Our target was a bacteriophage CI repressor-like protein from Acinetobacter.

Target sequence: MYTRFTQITQAIYGRSWQAQLADYLMISRKTVSSWVDRRTFPNWAFEELKPLVARNVEEVKFAQDALTMSSDDFNHELAILNGETHHYDCDKYNIDDVKRFIKNQKWTVLQEAKTMLRNGGSSTDIKQWISNMFLSENDIADHLERNSTAEDDICDIQNMRGDACSDAISDFEIIFDKLNDNK

Starting minibinder sequence: SLEEITAIRRDFWIQQTNAGIALSEMLLANAGEYKLSEATIAELEQLKADLEEIKAKMEASNDLDELKALWEEFKVVNNKVIKINLRTKKAMRQ

In silico complex, binder last:
Amino acid sequence: MYTRFTQITQAIYGRSWQAQLADYLMISRKTVSSWVDRRTFPNWAFEELKPLVARNVEEVKFAQDALTMSSDDFNHELAILNGETHHYDCDKYNIDDVKRFIKNQKWTVLQEAKTMLRNGGSSTDIKQWISNMFLSENDIADHLERNSTAEDDICDIQNMRGDACSDAISDFEIIFDKLNDNK
Amino acid sequence: SLEEITAIRRDFWIQQTNAGIALSEMLLANAGEYKLSEATIAELEQLKADLEEIKAKMEASNDLDELKALWEEFKVVNNKVIKINLRTKKAMRQ
């Protein structure tokens, strides 16, 4: 298990994997270094590799496709990859694009929440910010309705946004509680 | 803390429930203009009442498992309001 853990993280982060893994897990570099020295790691750290690997596969696939994209297609796919709406015209989003967007928005919001916590933000303010990111106006639903998207699919999208917010808040609180428990 | 996450999730879910109530109220207020049938009006009145009951239960709860169950109930009821709205808007375009 230890060798599997280190091979996965090195495949994602390369030579600086200890520092980047520490940032991702919200722990000190010394903690990761101690895992290396003792050749051991906690099970929760391995479980956190699963969403990291899934995200990296998507990023590599995007990079592969981006080699040959038009500028418009590149901007479209980049906005979906980053889960950011305010920089992009959503008139071209189909239902699968929206589902991918919501998943990626959940990832992006959680990584930004970690950054806010590292910069001294309060847990309460960060959780409220997460909630607000998913409550904000959603032009994508209006676009899907105008383009005759099935009623069940529109309902699914709105419910997926609610679920993504709830999951992001829960995931952030788990991270915050681990940091407090380790003091 | 569990208490903090429960409160923030409850507030978020109450706000979503309020949006569903507001949508049902908008449809009812414009029922004549939208040419809604008596059956649709009666359905909207029941759906609004169901949402108000869900909201009241959310407001009274501090239990995350109970709030999660109420959120699932909300989705079932709110999807019916959304579908009425979508059908209404489509009919108004024709």

All the structures and binding outcomes here were computed, and none was measured.

## Design 1: E4W

With the E4W swap in the binder's first helix, binding was predicted to be comparable to the start. The glutamate had formed a salt bridge with target K127 but sat near the like-charged E173. Tryptophan rested against target E173 and D177 instead, so gains and losses may have cancelled. The starting design remained the current lead.

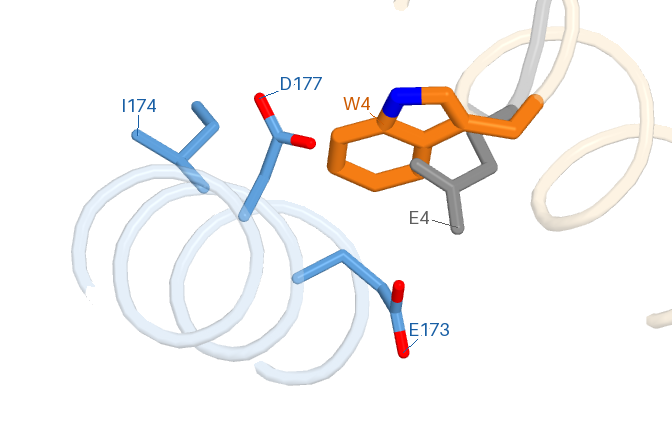
E4W overlaid near target E173, I174 and D177, with the old side chain gray, the new one orange and target residues blue. Each close-up shows one of several predicted models, with close polar atoms joined by dashes; the text follows the consensus of the predictions, so the two can differ.

## Design 2: R87D

R87D, in the binder's third helix, came out far behind the current lead in the predictions. Arginine had packed against target E151 and formed a salt bridge with it, whereas the aspartate variant could not be placed reliably. Turning an attraction into a repulsion was a likely cause.

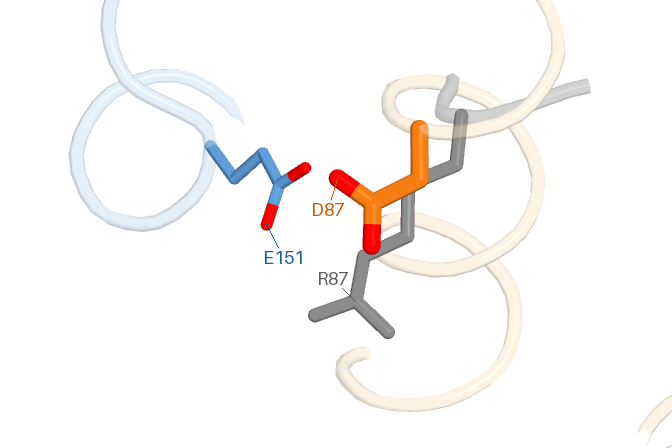
R87D beside target E151.

## Design 3: I5W

For the I5W variant, predicted affinity stayed level with the current lead. This first-helix isoleucine had touched target E173, and the larger tryptophan reached S170 too. Elsewhere, binder N79 lost its hydrogen bond to target N159. The added bulk brought no clear benefit and was not kept.

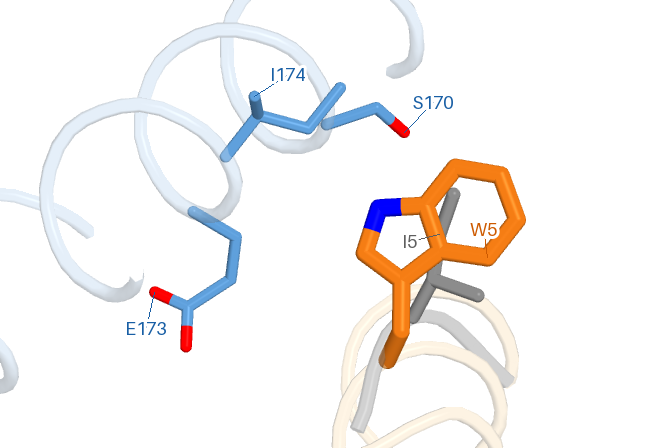
I5W overlaid near target S170, E173 and I174.

## Design 4: R87E

The binder bearing R87E was predicted to engage the target far less tightly than the current lead. No dependable bound arrangement emerged. Glutamate reaches farther than aspartate but carries the same charge, so it was probably just as poor a partner for target E151.

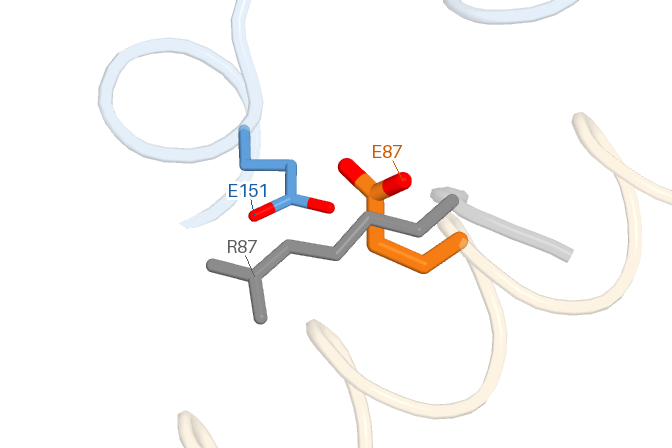
R87E beside target E151.

## Design 5: L86Y

With L86Y, binding was expected to be much poorer. This third-helix leucine had nestled among target E145, E151 and I154, and with tyrosine there the binder's placement became uncertain. The larger, rigid ring may not have fitted the space.

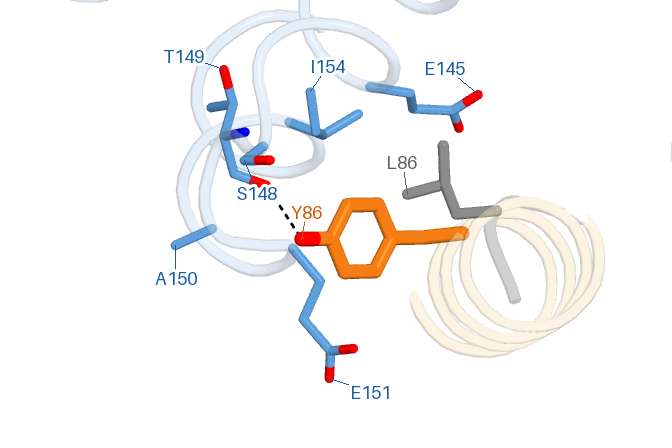
L86Y with nearby target residues, including E145, E151 and I154.

## Design 6: L86R

L86R finished far behind the current lead in predicted binding. You might have expected arginine to suit target E145 and E151, yet the variant gave no trustworthy complex. The site seemed to favor a compact, nonpolar side chain against target I154 and the carbon stems of those glutamates.

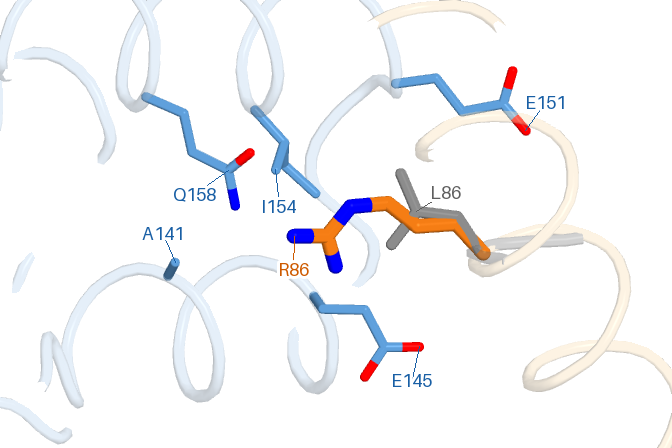
L86R laid onto the earlier pose, among target A141, E145, E151, I154 and Q158.

## Design 7: Q16E

For the Q16E variant, computed affinity rose above that of the current lead. Glutamine, on the first helix, had only grazed target L135, while glutamate formed a salt bridge with target R161. Binder L86 also picked up target A141. Giving position 16 a definite contact probably helped, and this design became the current lead.

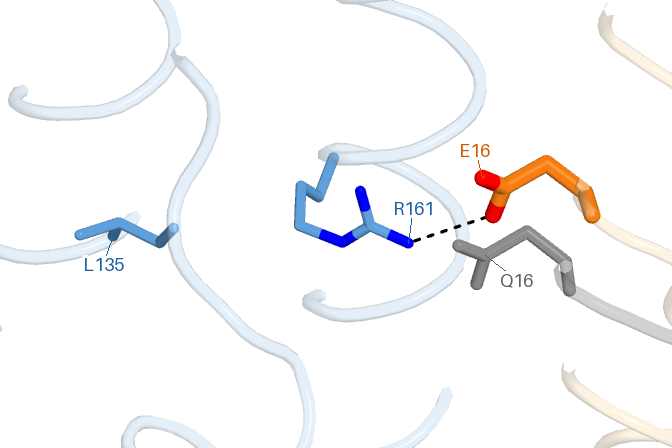
Q16E near target L135 and R161.

## Design 8: K83R

The binder carrying K83R was modelled as holding the target less tightly than the current lead. On the third helix, arginine preserved lysine's salt bridge to target D152 and its packing with C155, but no longer lay against E151. The hydrogen bond from binder N79 to target N159 also went. Shape apparently mattered as well as charge, and lysine stayed.

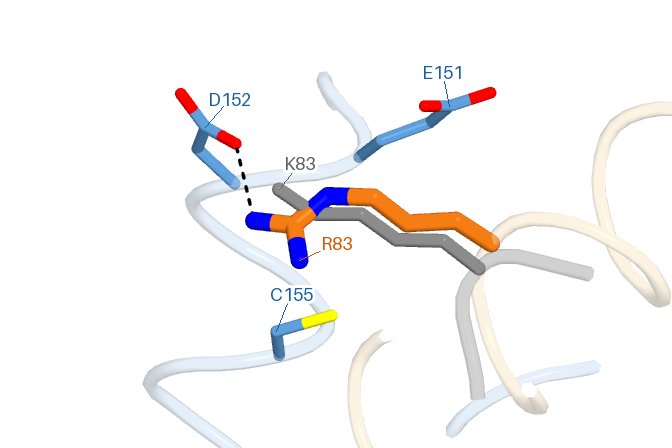
K83R near target E151, D152 and C155.

## Design 9: R9L

When R9L was made, binding was predicted to be better. In the current lead, this first-helix arginine had merely brushed target S166, D167 and S170. Leucine settled against target S166 and I169, and binder F12 gained contact with target S131. Closer nonpolar packing plausibly outweighed the loss of the hydrogen bond between binder N79 and target N159. R9L joined Q16E in the current lead.

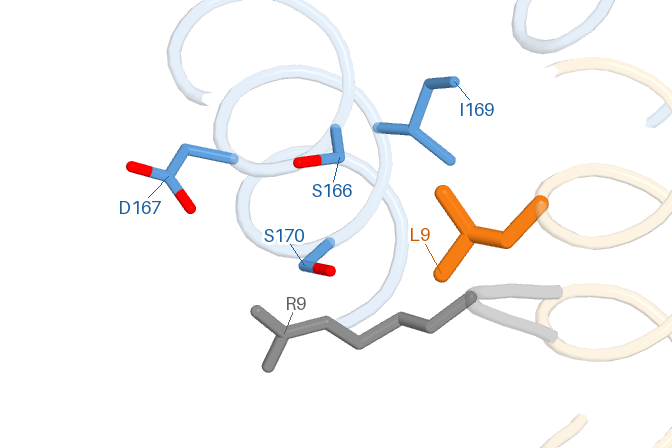
R9L near target S166, D167, I169 and S170.

## Design 10: K75N

K75N came out behind the current lead in the calculations. The third-helix lysine had leaned on target N159 and formed a salt bridge with D163. Asparagine kept the packing but had no charge to offer that aspartate, which probably explained the drop.

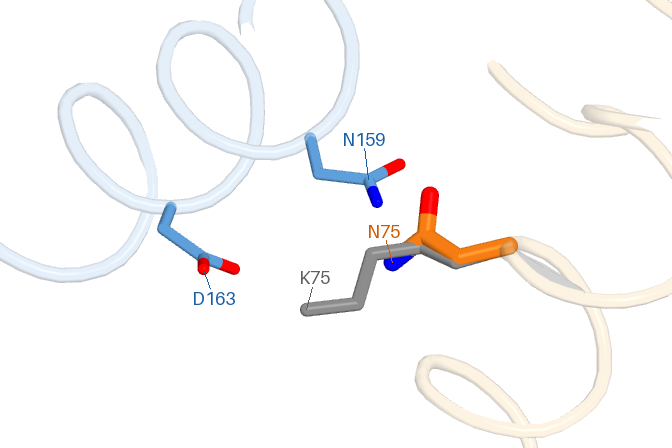
K75N beside target N159 and D163.

## Design 11: K75L

For the K75L variant, predicted affinity fell far below that of the current lead. Again, contact with target N159 survived and the salt bridge to D163 disappeared. The contacts did not explain why the fall was steeper than with asparagine, though a greasy side chain may be a worse neighbor for an aspartate.

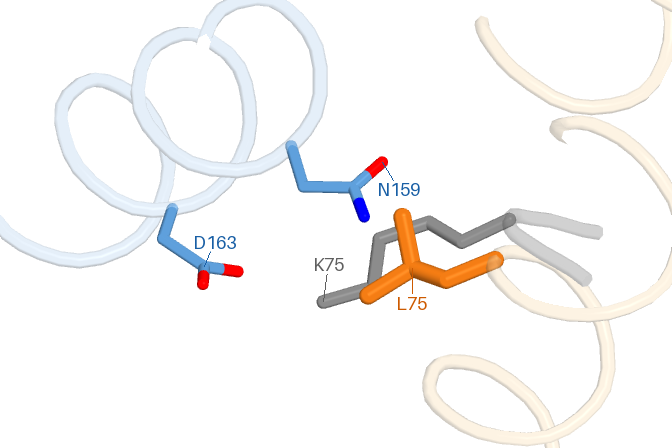
K75L beside target N159 and D163.

## Design 12: R87A

The binder bearing R87A was expected to engage the target less tightly than the current lead. Alanine hardly reached target E151, giving up arginine's packing and salt bridge. The penalty was milder than the acidic swaps had suffered, suggesting that removing the attraction hurt and reversing the charge hurt more.

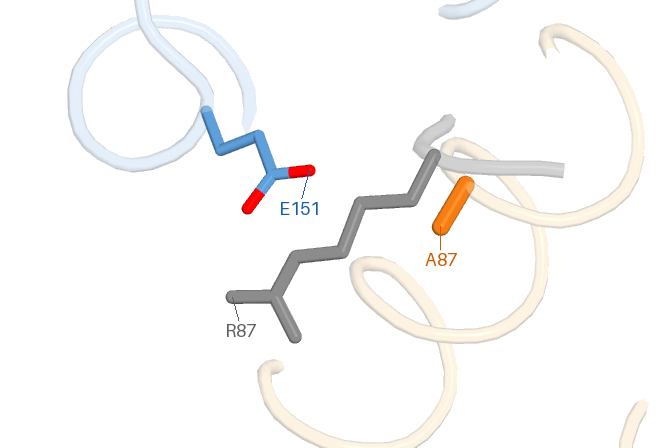
R87A beside target E151.

## Design 13: I8S

With I8S, binding was predicted to be far better. Isoleucine, on the first helix, had packed against target K127 and I169. Serine hydrogen-bonded to target K127 and E173 and sat against the latter, while binder W13 gained a hydrogen bond to target S166. A small hydroxyl-bearing side chain seemed to suit those charged neighbors better than a hydrocarbon did. The current lead now carried I8S, R9L and Q16E.

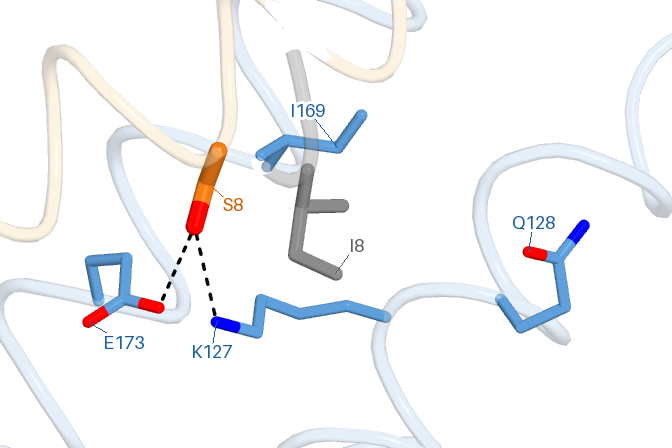
I8S among target K127, Q128, I169 and E173.

## Design 14: W71N

W71N came out level with the current lead in modelled binding. The third-helix tryptophan had covered target G162 and hydrogen-bonded to D163, which asparagine scarcely touched. Binder F12 also lost target S131, and binder W13 lost its hydrogen bond to target S166. However, binder E72 no longer sat close to the like-charged target D163, which may have compensated. The swap was not kept.

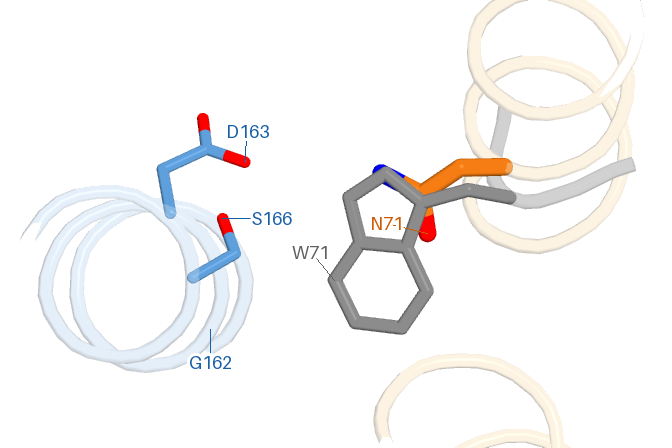
W71N near target G162, D163 and S166.

## Design 15: E16L

For the E16L variant, expected affinity held about steady. Leucine traded the salt bridge with target R161 for packing against target L135. Meanwhile, binder E4 gained packing with target E173, and binder L9 lost target I169. Either an ionic or a nonpolar contact seemed to serve at position 16, and the current lead kept its glutamate.

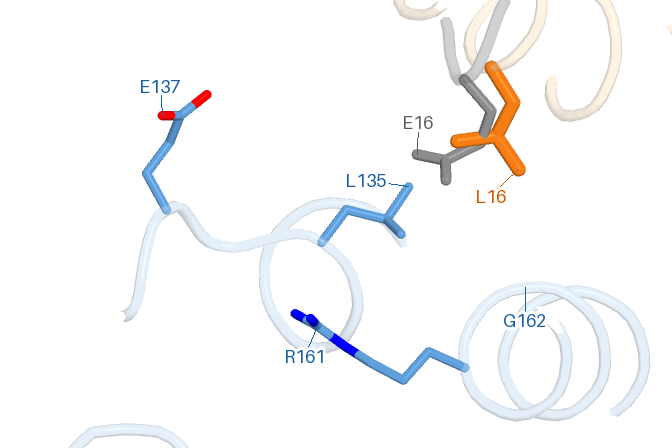
E16L near target L135, E137, R161 and G162.

## Design 16: I5K

The binder bearing I5K was predicted to engage the target about as tightly as the current lead. Like tryptophan earlier, lysine added target S170 to the existing contact with E173, and despite its charge it formed no salt bridge. Position 5 appeared tolerant, and isoleucine stayed.

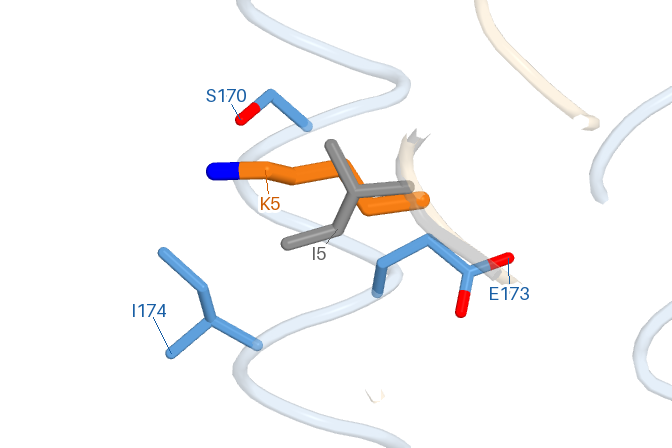
I5K near target S170, E173 and I174.

## What the predictions favored

The best design overall was design 13, which combined I8S, R9L and Q16E. Its predicted binding was far better than that of the start, and its interface was modelled with confidence.

Final sequence: SLEEITASLRDFWIQETNAGIALSEMLLANAGEYKLSEATIAELEQLKADLEEIKAKMEASNDLDELKALWEEFKVVNNKVIKINLRTKKAMRQ

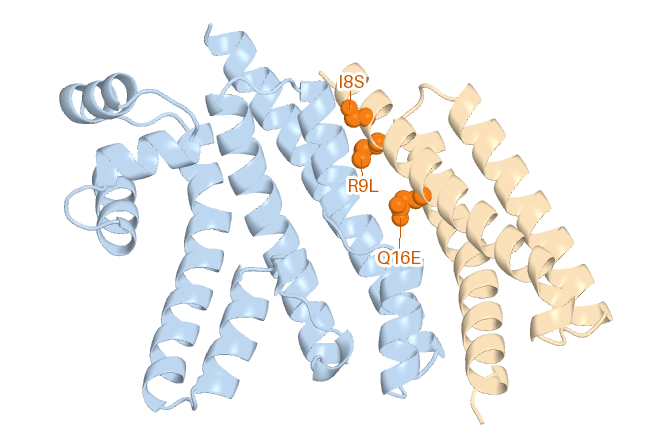
The whole final complex, with the target pale blue, the binder pale orange and the side chains that differ from the start as orange spheres.

So what did this target want from a binder? Along the third helix, the predictions favored positive side chains facing target acids: binder K75 with D163, K83 with D152 and R87 with E151. Binder K89 and R93 continued that pattern with target D142 and E145, although neither was varied. Amid those charges, leucine was preferred at binder position 86, against target I154.

Along the first helix, the predictions favored a small hydrogen-bonding serine at position 8, a nonpolar leucine at 9, and either glutamate or leucine at 16. Binder F12 and W13 supplied aromatic packing around target S166, but were never swapped. Binder positions 4, 5 and 71 tolerated the swaps tried without any clear gain.

The changes to avoid, by these predictions, were removing the positive charge at binder position 75 or 87 and exchanging lysine for arginine at 83. Costliest of all were an acid at 87, leucine at 75, and tyrosine or arginine at 86.